# Mutating a minibinder against an AsnC family regulator

The target is an AsnC family transcriptional regulator from Pseudomonadota, or possibly one domain of it.

Target sequence: MPHARRRCCARRPAAGVITGQAATVDPTRVGRPITIIVEVMTERTSIDALNAMKSHFAVPEVQQCYYVTGEVDLVLVLTVATMQEYEALARRLFAENPNVKWFKTIVALDRVKVGLEIPCD

Starting binder sequence: SSVTVEIEGDPRDRHVRRLRRQVADILADPGLTASQRFGRSLAALSDFMDAAPDVPLLFIVQPDLNR

Structure prediction before any mutation:
């Protein structure tokens, strides 16, 4: 059972327990109202090929990138200002990437709950 | 076609019907490239989201990369 919300981290935090700090903003109010989920299937799954893909996706528009257990290899969450911006970004990140076998674009209709808070005890 | 678009929604909803028609026309147009079909399908979805933000929809776009 949770005891107190003030104690969501270890009592003696080691280096790396808190990995960053960022303000939470409403993406619509900062001009990026579109959230897109992209499913990516890769051609090559070697460690070097996957690491190159991960580095390639380390761009500001990619909010999250997960290497997953499932029918696809990676799941990305992007935020963009317009569909035209996404089209250009998808071309650079996925269509022109020879290690991308296929990708699917799924646009969020509503950001029902978006957060990075992790409950701690 | 060089782009697959999956659309599921209430067939009685006028915005869903319009989106289906728009996408069908985009995918059937022989004068469009795969890149244009991809971009125009996303633009049609954007117009749907502006006009009918509360209408449930499944919309998945997958270009054929010809790999």
């Amino acid at each position: 059972m949770p005891h107190a919300r003030r104690r969501c981290c270890a009592r003696r935090p080691a280096a790396g327990v808190i990995t960053g700090q960022a303000a939470t903003v409403d993406p619509t109010r900062v001009g990026r109202p579109i959230t897109i989920i992209v499913e990516v299937m890769t051609e090559r799954t070697s460690i070097d090929a996957l690491n190159a893909m991960k580095s390639h996706f380390a761009v500001p528009e990619v909010q999250q990138c997960y290497y997953v257990t499932g029918e696809v290899d990676l799941v990305l969450v992007l935020t963009v200002a317009t569909m035209q911006e996404y089209e250009a970004l998808a071309r650079r990140l996925f269509a022109e990437n020879p290690n991308v076998k296929w990708f699917k674009t799924i646009v969020a209709l509503d950001r029902v709950k978006v957060g990075l808070e992790i409950p701690c005890d | 076609s060089s782009v697959t678009v999956e659309i599921e929604g209430d067939p009685r909803d006028r915005h869903v019907r319009r989106l289906r028609r728009q996408v069908a026309d985009i995918l059937a147009d022989p004068g469009l490239t795969a890149s244009q079909r991809f971009g125009r399908s996303l633009a049609a979805l954007s117009d749907f989201m502006d006009a009918a933000p509360d209408v449930p929809l499944l919309f998945i776009v997958q270009p054929d990369l010809n790999r």

All structures here, and all gains, losses and ties, are computed estimates rather than measurements.

## 1. What does p.Leu42Ala + p.Arg67Lys do to the starting design?

The variant is far less likely to bind, by the model. In the starting binder, Leu42 on the second helix rests against the target's Met83 and Tyr86, while the terminal Arg67 hydrogen-bonds to the backbone of target Ala95, Asn97 and Val100. Alanine removes most of a hydrophobic side chain, and lysine lacks arginine's broad array of hydrogen-bond donors. Either could matter, but the variant cannot be placed reliably on the target. The starting design remains the running best.

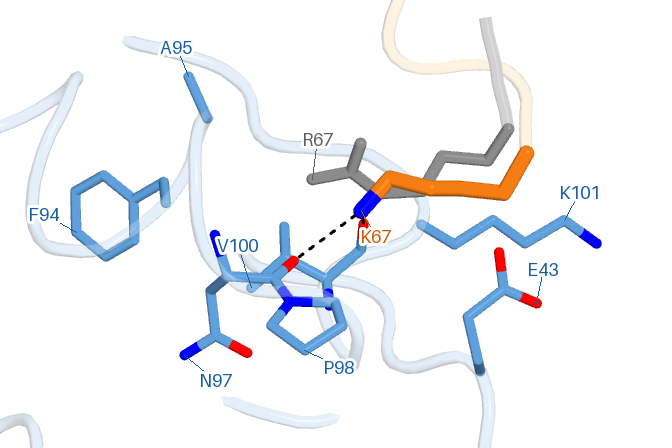
The binder's p.Arg67Lys, with the old side chain in gray, the new in orange, and target residues including Ala95, Asn97 and Val100 in blue. Here and below, any dashes link polar atoms that lie close in one sampled model; a bond that most other predictions lack is treated as absent in the text.

## 2. How does p.Ser35Glu + p.Phe38Met + p.Arg67Lys fare?

The predicted effect is negative. On the binder's second helix, Ser35 only grazes target Glu87; Glu35 forms a salt bridge with target Arg91 but brings a like charge close to Glu87. Binder Phe38 lies against target Tyr86, Glu87, Ala90 and Phe103, of which methionine keeps only the aromatic residues. Binder Lys67 makes no lasting contact, suggesting that positive charge alone cannot replace arginine's hydrogen bonds.

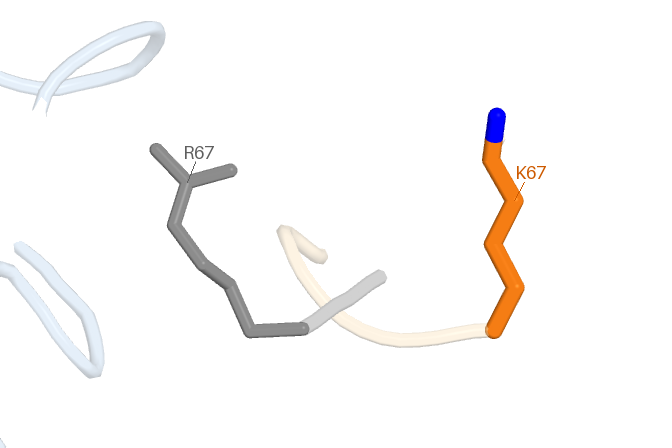
The p.Arg67Lys site, with the old binder overlaid on the new pose and no target residue near enough to draw.

## 3. Does p.Ile60Val + p.Gln62Glu make a difference?

By the model, binding is about as likely as before. Both positions lie on the binder's second strand. Val60 touches target Lys104 and Ile106 just as isoleucine does, and binder Glu62 keeps glutamine's contact with Lys104 without forming a salt bridge. Neither mutation is carried forward from this variant.

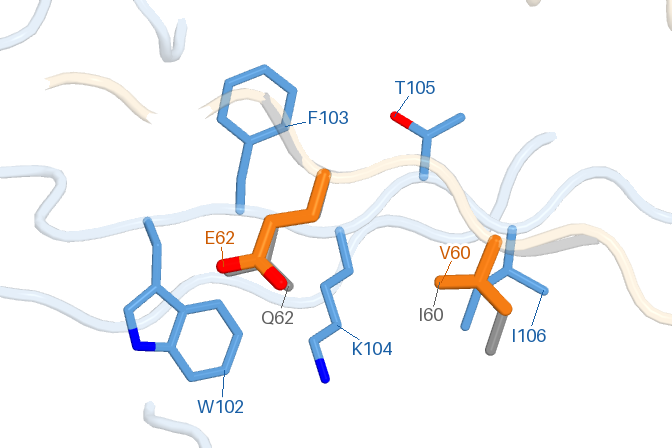
The p.Ile60Val + p.Gln62Glu sites beside target residues Trp102 through Ile106.

## 4. What about p.Ala28Arg + p.Gln62Glu?

The predicted effect is neutral, and the running best is unchanged. Position 28, on the binder's first helix, has no stable contact with the target as alanine or arginine. Binder Glu62 again leans on target Lys104, with no evident benefit from their opposite charges.

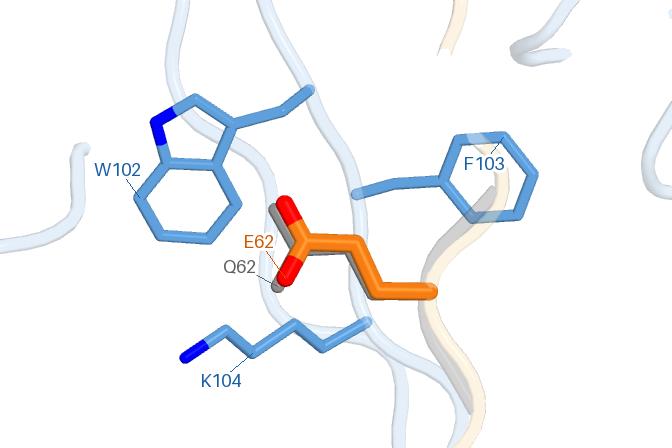
The p.Gln62Glu site with target Trp102, Phe103 and Lys104.

## 5. What follows from p.Phe59His + p.Val61Arg + p.Arg67Tyr?

Binding becomes much less likely, by the model. In the running best, Phe59 skims target Thr105, Ile106 and Val107, and binder Val61 pairs its backbone with Thr105. The mutations make this binder strand more polar and also remove the arginine that holds the target's backbone around Asn97. No reliable complex is predicted, so the contacts cannot show which change does the harm.

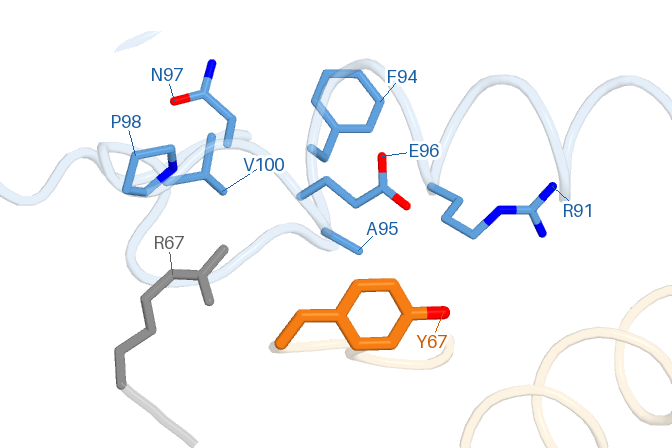
The p.Arg67Tyr site, with the variant overlaid on the earlier design's pose near target Ala95, Asn97 and Val100.

## 6. How does the design respond to p.Arg37Lys + p.Pro63Glu?

The predicted effect is large and positive, and both mutations enter the running best. Binder position 37 stays clear of the target either way. Binder Pro63 simply rests on target Phe103, whereas Glu63 keeps that contact, adds a backbone hydrogen bond to it, and forms a salt bridge with target Arg91.

Nearby, binder Gln62 and Asp64 now touch target Trp102, and binder Leu65 pairs its backbone with target Lys101. Proline has no amide hydrogen to donate, so replacing it plausibly lets the strands pair over a longer stretch, although the mutation is not tested alone.

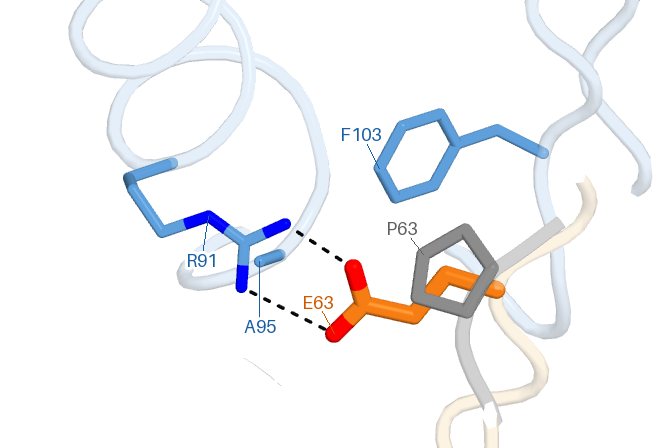
The p.Pro63Glu site with target Arg91, Ala95 and Phe103.

## 7. What happens with p.Leu42Lys + p.Leu65Met?

The model makes this variant far less likely to bind than the running best. Binder Lys42 still touches target Met83 and Tyr86. Binder Met65, in the terminal loop, keeps leucine's contacts with target Ala95, Lys101 and Phe103 and adds Val100. The contacts alone do not explain the drop, though placing lysine's charge against a hydrophobic patch may be costly.

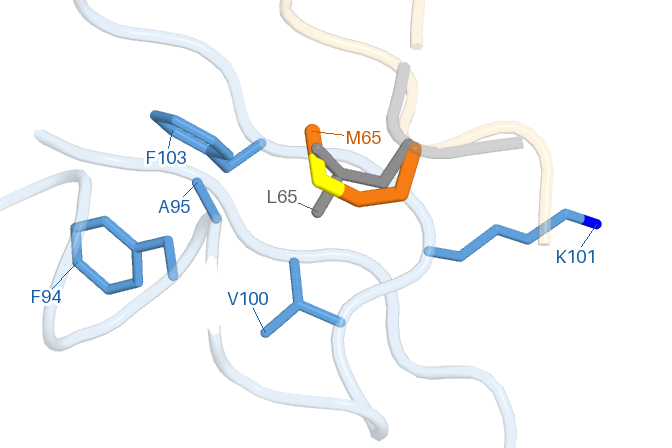
The p.Leu65Met site among target Ala95, Val100, Lys101 and Phe103.

## 8. What is the effect of p.Val61Tyr + p.Leu65Ile?

It is predicted to be strongly negative. Binder Tyr61 keeps valine's backbone bond to target Thr105 and adds packing against Thr105 and Phe103, while binder Ile65 adds target Val100. The binder's helix gains contacts too. However, binder Glu63 loses its salt bridge to target Arg91, and binder Arg67 loses a contact with target Glu43. The bulky ring or isoleucine's branching near the backbone may disturb the fit despite the added packing.

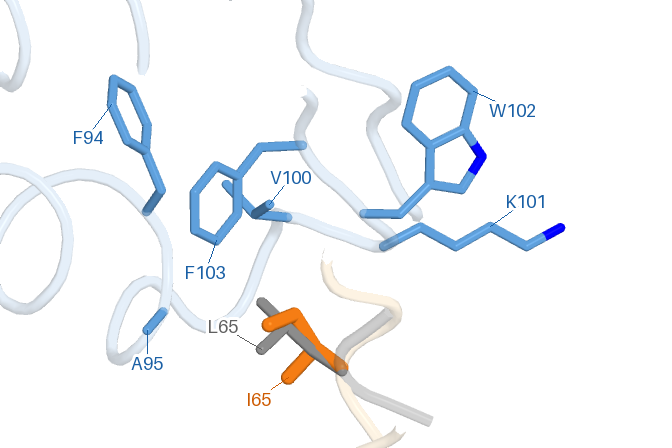
The p.Leu65Ile site with target Ala95 and Val100 through Phe103.

## 9. Where does p.Val61Ala + p.Gln62Gly leave the design?

It is less likely to bind, by the model. Binder Ala61 retains the backbone bond to target Thr105. Binder Gly62 gives up glutamine's packing on target Trp102 and Lys104 and only brushes Phe103 and Lys104, and the salt bridge from binder Glu63 disappears. Alanine and glycine also favor strands less than the residues they replace, which may loosen this edge.

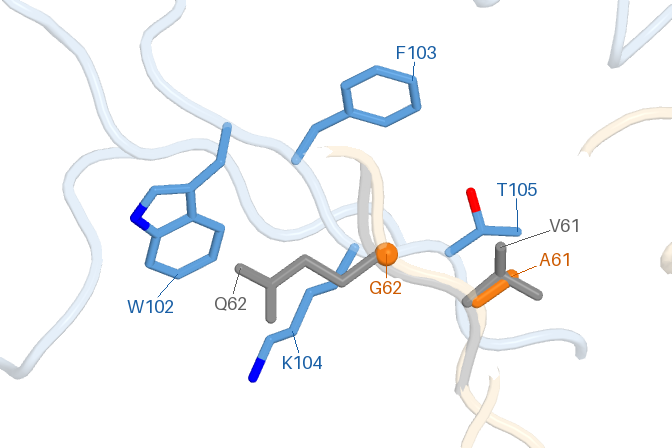
The p.Val61Ala + p.Gln62Gly sites opposite target Trp102 through Thr105.

## 10. How does p.Asp50Ala + p.Ile60Val + p.Glu63Trp compare?

This variant is more likely to bind, by the model, and becomes the running best with all three mutations. Binder position 50 has no stable contact before or after, and Val60 keeps target Lys104 and Ile106. Binder Trp63 trades the salt bridge for packing across target Arg91, Ala95 and Phe103, preserving the backbone bond to Phe103.

On the binder's helix, Ser35 gains a hydrogen bond to target Arg91, while Leu42 and Ser46 gain contacts with target Glu87 and Met83, respectively. Tryptophan's broad ring, suited to covering nonpolar surface and the flank of an arginine, is a likely contributor, though it is not isolated here.

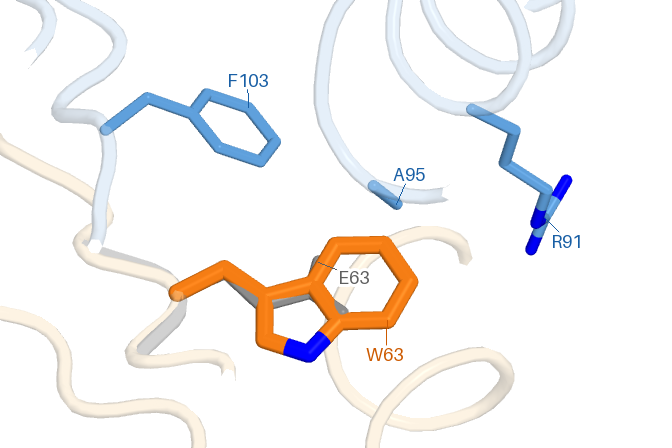
The p.Glu63Trp site with target Arg91, Ala95 and Phe103.

## 11. What comes of p.Met49Ala + p.Arg67Pro?

The pair has a negative predicted effect. Met49, on the binder's second helix, reaches target Val107 and Leu109, but alanine falls short. Binder Pro67 loses arginine's hydrogen bonds and its contact with target Pro98. Binder Asn66 makes new hydrogen bonds to target Glu43 and Lys101, which apparently do not offset the losses.

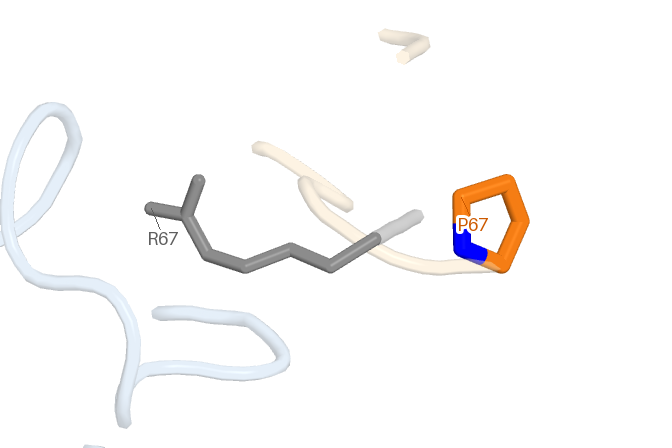
The p.Arg67Pro site, with the old binder superposed on the new pose and no target residue within drawing range.

## 12. Does p.Gln62Ala + p.Leu65Glu change the prediction?

Yes, modelled binding becomes far less likely. Binder Ala62 keeps target Lys104 but loses Trp102. Binder Glu65 retains the backbone bond to target Lys101 and the contact with Ala95, yet no longer packs against Lys101 or Phe103. Binder Arg67 also loses its bonds to target Ala95 and Asn97. A carboxylate probably suits leucine's largely nonpolar site poorly and may unsettle the tail.

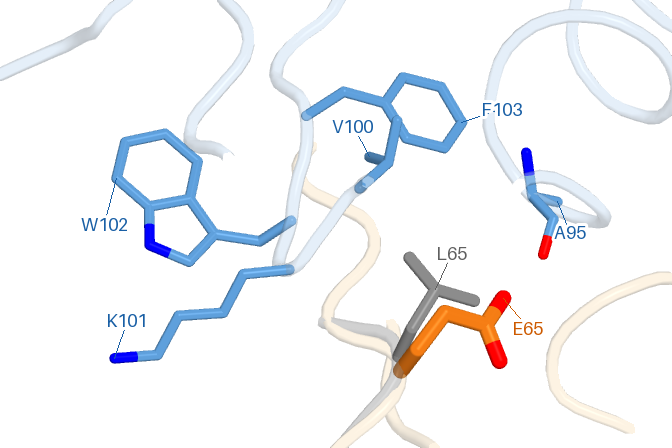
The p.Leu65Glu site with target Ala95, Lys101 and Phe103.

## 13. What does p.Ser35Trp + p.Ser46Tyr + p.Asp64Phe do?

The predicted effect is negative. Binder Trp35 replaces serine's hydrogen bonding to target Arg91 with a bond to Glu87, and spreads over that target helix and Phe103. Binder Tyr46 touches target Ile34 as well as Met83, and binder Phe64 meets target Trp102 as aspartate does. Meanwhile, binder Phe38 loses target Glu87, and binder Leu42 loses both Met83 and Glu87. The larger rings may push the helix out of its earlier fit.

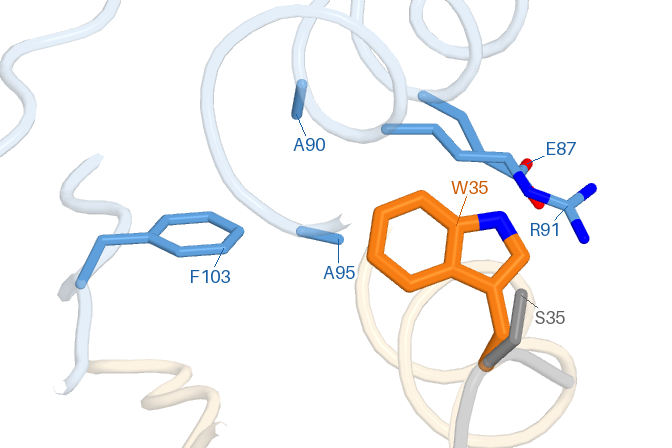
The p.Ser35Trp site with target Glu87, Ala90, Arg91, Ala95 and Phe103.

## 14. How does p.Leu45Ile + p.Leu57Glu + p.Arg67Glu turn out?

By the model, it is less likely to bind. On the binder's helix, Ile45 loses leucine's contact with target Val107. Binder loop position 57 only grazes target Leu109 with either side chain. Binder Glu67 has no lasting contact, consistent with a side chain that cannot donate hydrogen bonds to backbone carbonyls. Elsewhere, binder Phe59 gains packing and a backbone bond with target Val107, but binder Phe38 loses target Tyr86.

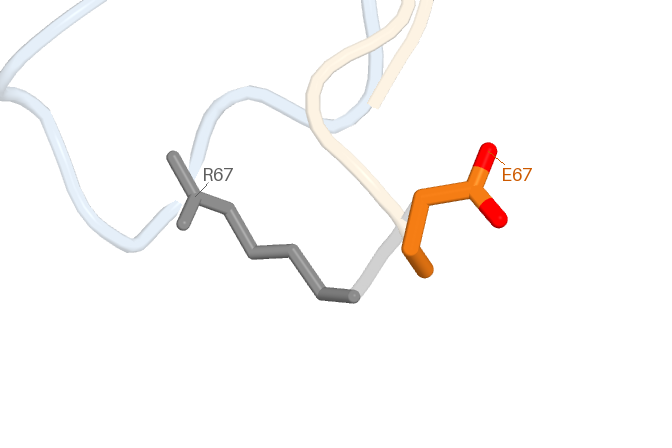
The p.Arg67Glu site, with the old binder overlaid on the new pose and no target residue close enough to show.

## 15. And p.Ala28Glu + p.Ala50Asp?

The predicted likelihood of binding is essentially unchanged, and the running best stays. Neither binder position engages the target before or after. Restoring Asp50 at no apparent cost suggests that p.Asp50Ala contributes little in variant 10.

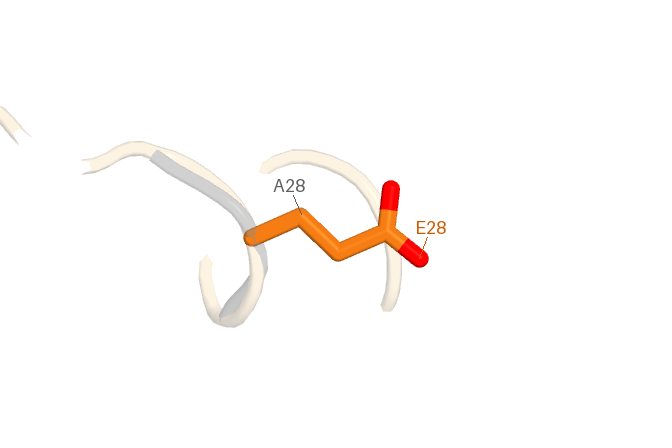
The p.Ala28Glu site, with no target residue near enough to draw.

## 16. What results from p.Phe38Val + p.Leu45Trp + p.Arg67Tyr?

The predicted effect is strongly negative. Valine removes the binder's ring from target Tyr86, Glu87, Ala90 and Phe103, tryptophan adds bulk where leucine meets target Val107, and tyrosine replaces the hydrogen-bonding arginine. A gap, crowding and a released tail are all possible, but the model finds no dependable arrangement in which to check them.

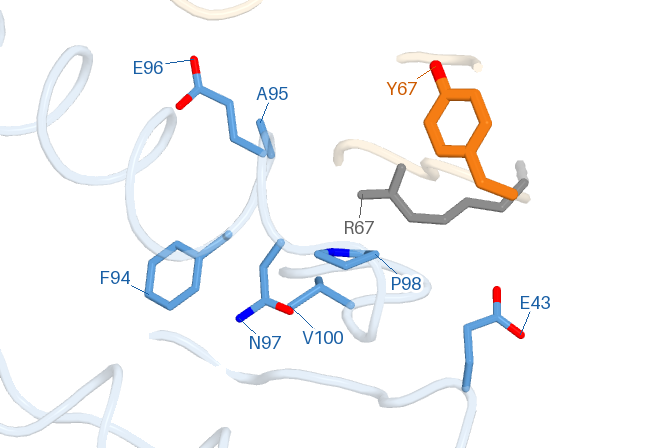
The p.Arg67Tyr site with target residues including Glu43, Ala95, Asn97 and Val100.

## 17. How does p.Phe38Arg + p.Leu42Arg + p.Arg67Glu fare?

The variant is much less likely to bind, by the model. In the running best, Phe38 and Leu42 cover a largely hydrophobic target surface around Met83, Tyr86 and Phe103. Arginines would put charge on that surface, probably a poor trade even with target Glu87 nearby, and glutamate removes the side-chain donors at binder position 67. The predicted complex is too uncertain to reveal new contacts.

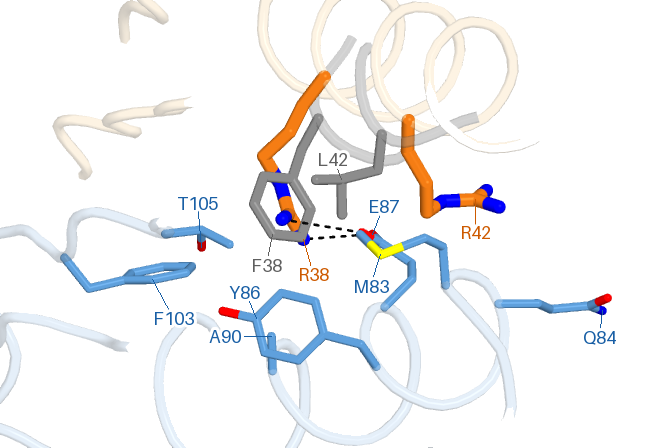
The p.Phe38Arg + p.Leu42Arg sites with target Met83, Tyr86, Glu87, Ala90 and Phe103.

## Which design is best overall, and what does this target want?

Variant 10 is the overall best, with a confidently predicted interface, and by the model it is far more likely to bind than the start. It carries p.Arg37Lys + p.Asp50Ala + p.Ile60Val + p.Pro63Trp.

Final binder sequence: SSVTVEIEGDPRDRHVRRLRRQVADILADPGLTASQKFGRSLAALSDFMAAAPDVPLLFVVQWDLNR

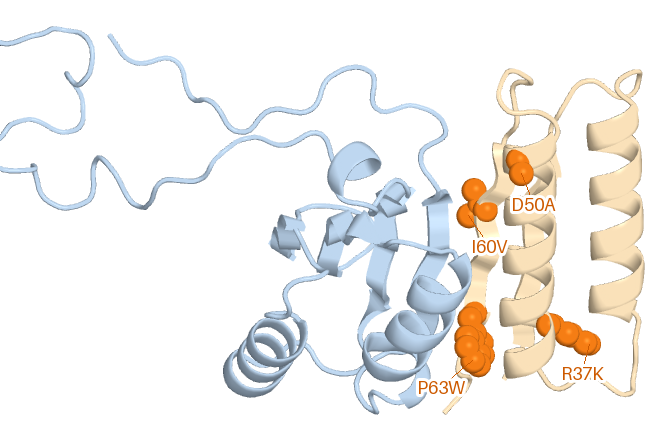
The whole final complex, with the target in pale blue, the binder in pale orange and side chains that differ from the start as orange spheres.

The predictions favor a binder that pairs with the target's strand, using the backbones of positions 61, 63 and 65 to bond with target Thr105, Phe103 and Lys101. Binder position 63 appears to need a free backbone amide, and the best design adds tryptophan's broad ring there. Around it, the favored binder keeps Val61, Leu65 and a side chain at 62 long enough to reach target Trp102, while either isoleucine or valine serves at 60.

On the binder's helix, the predictions favor hydrophobic Phe38, Leu42, Leu45 and Met49 over target Met83, Tyr86, Phe103, Val107 and Leu109, with small serines at binder positions 35 and 46. At the binder's tail, only arginine among the residues tried at 67 is seen to hydrogen-bond to the target's backbone. Binder positions 28 and 50 appear tolerant.

Because the mutations come in groups, these preferences are inferences. Together they argue against proline or glycine in the pairing strand, charge at the hydrophobic positions, shortening the helix's contact residues, and adding bulk that wins new contacts at the expense of existing ones.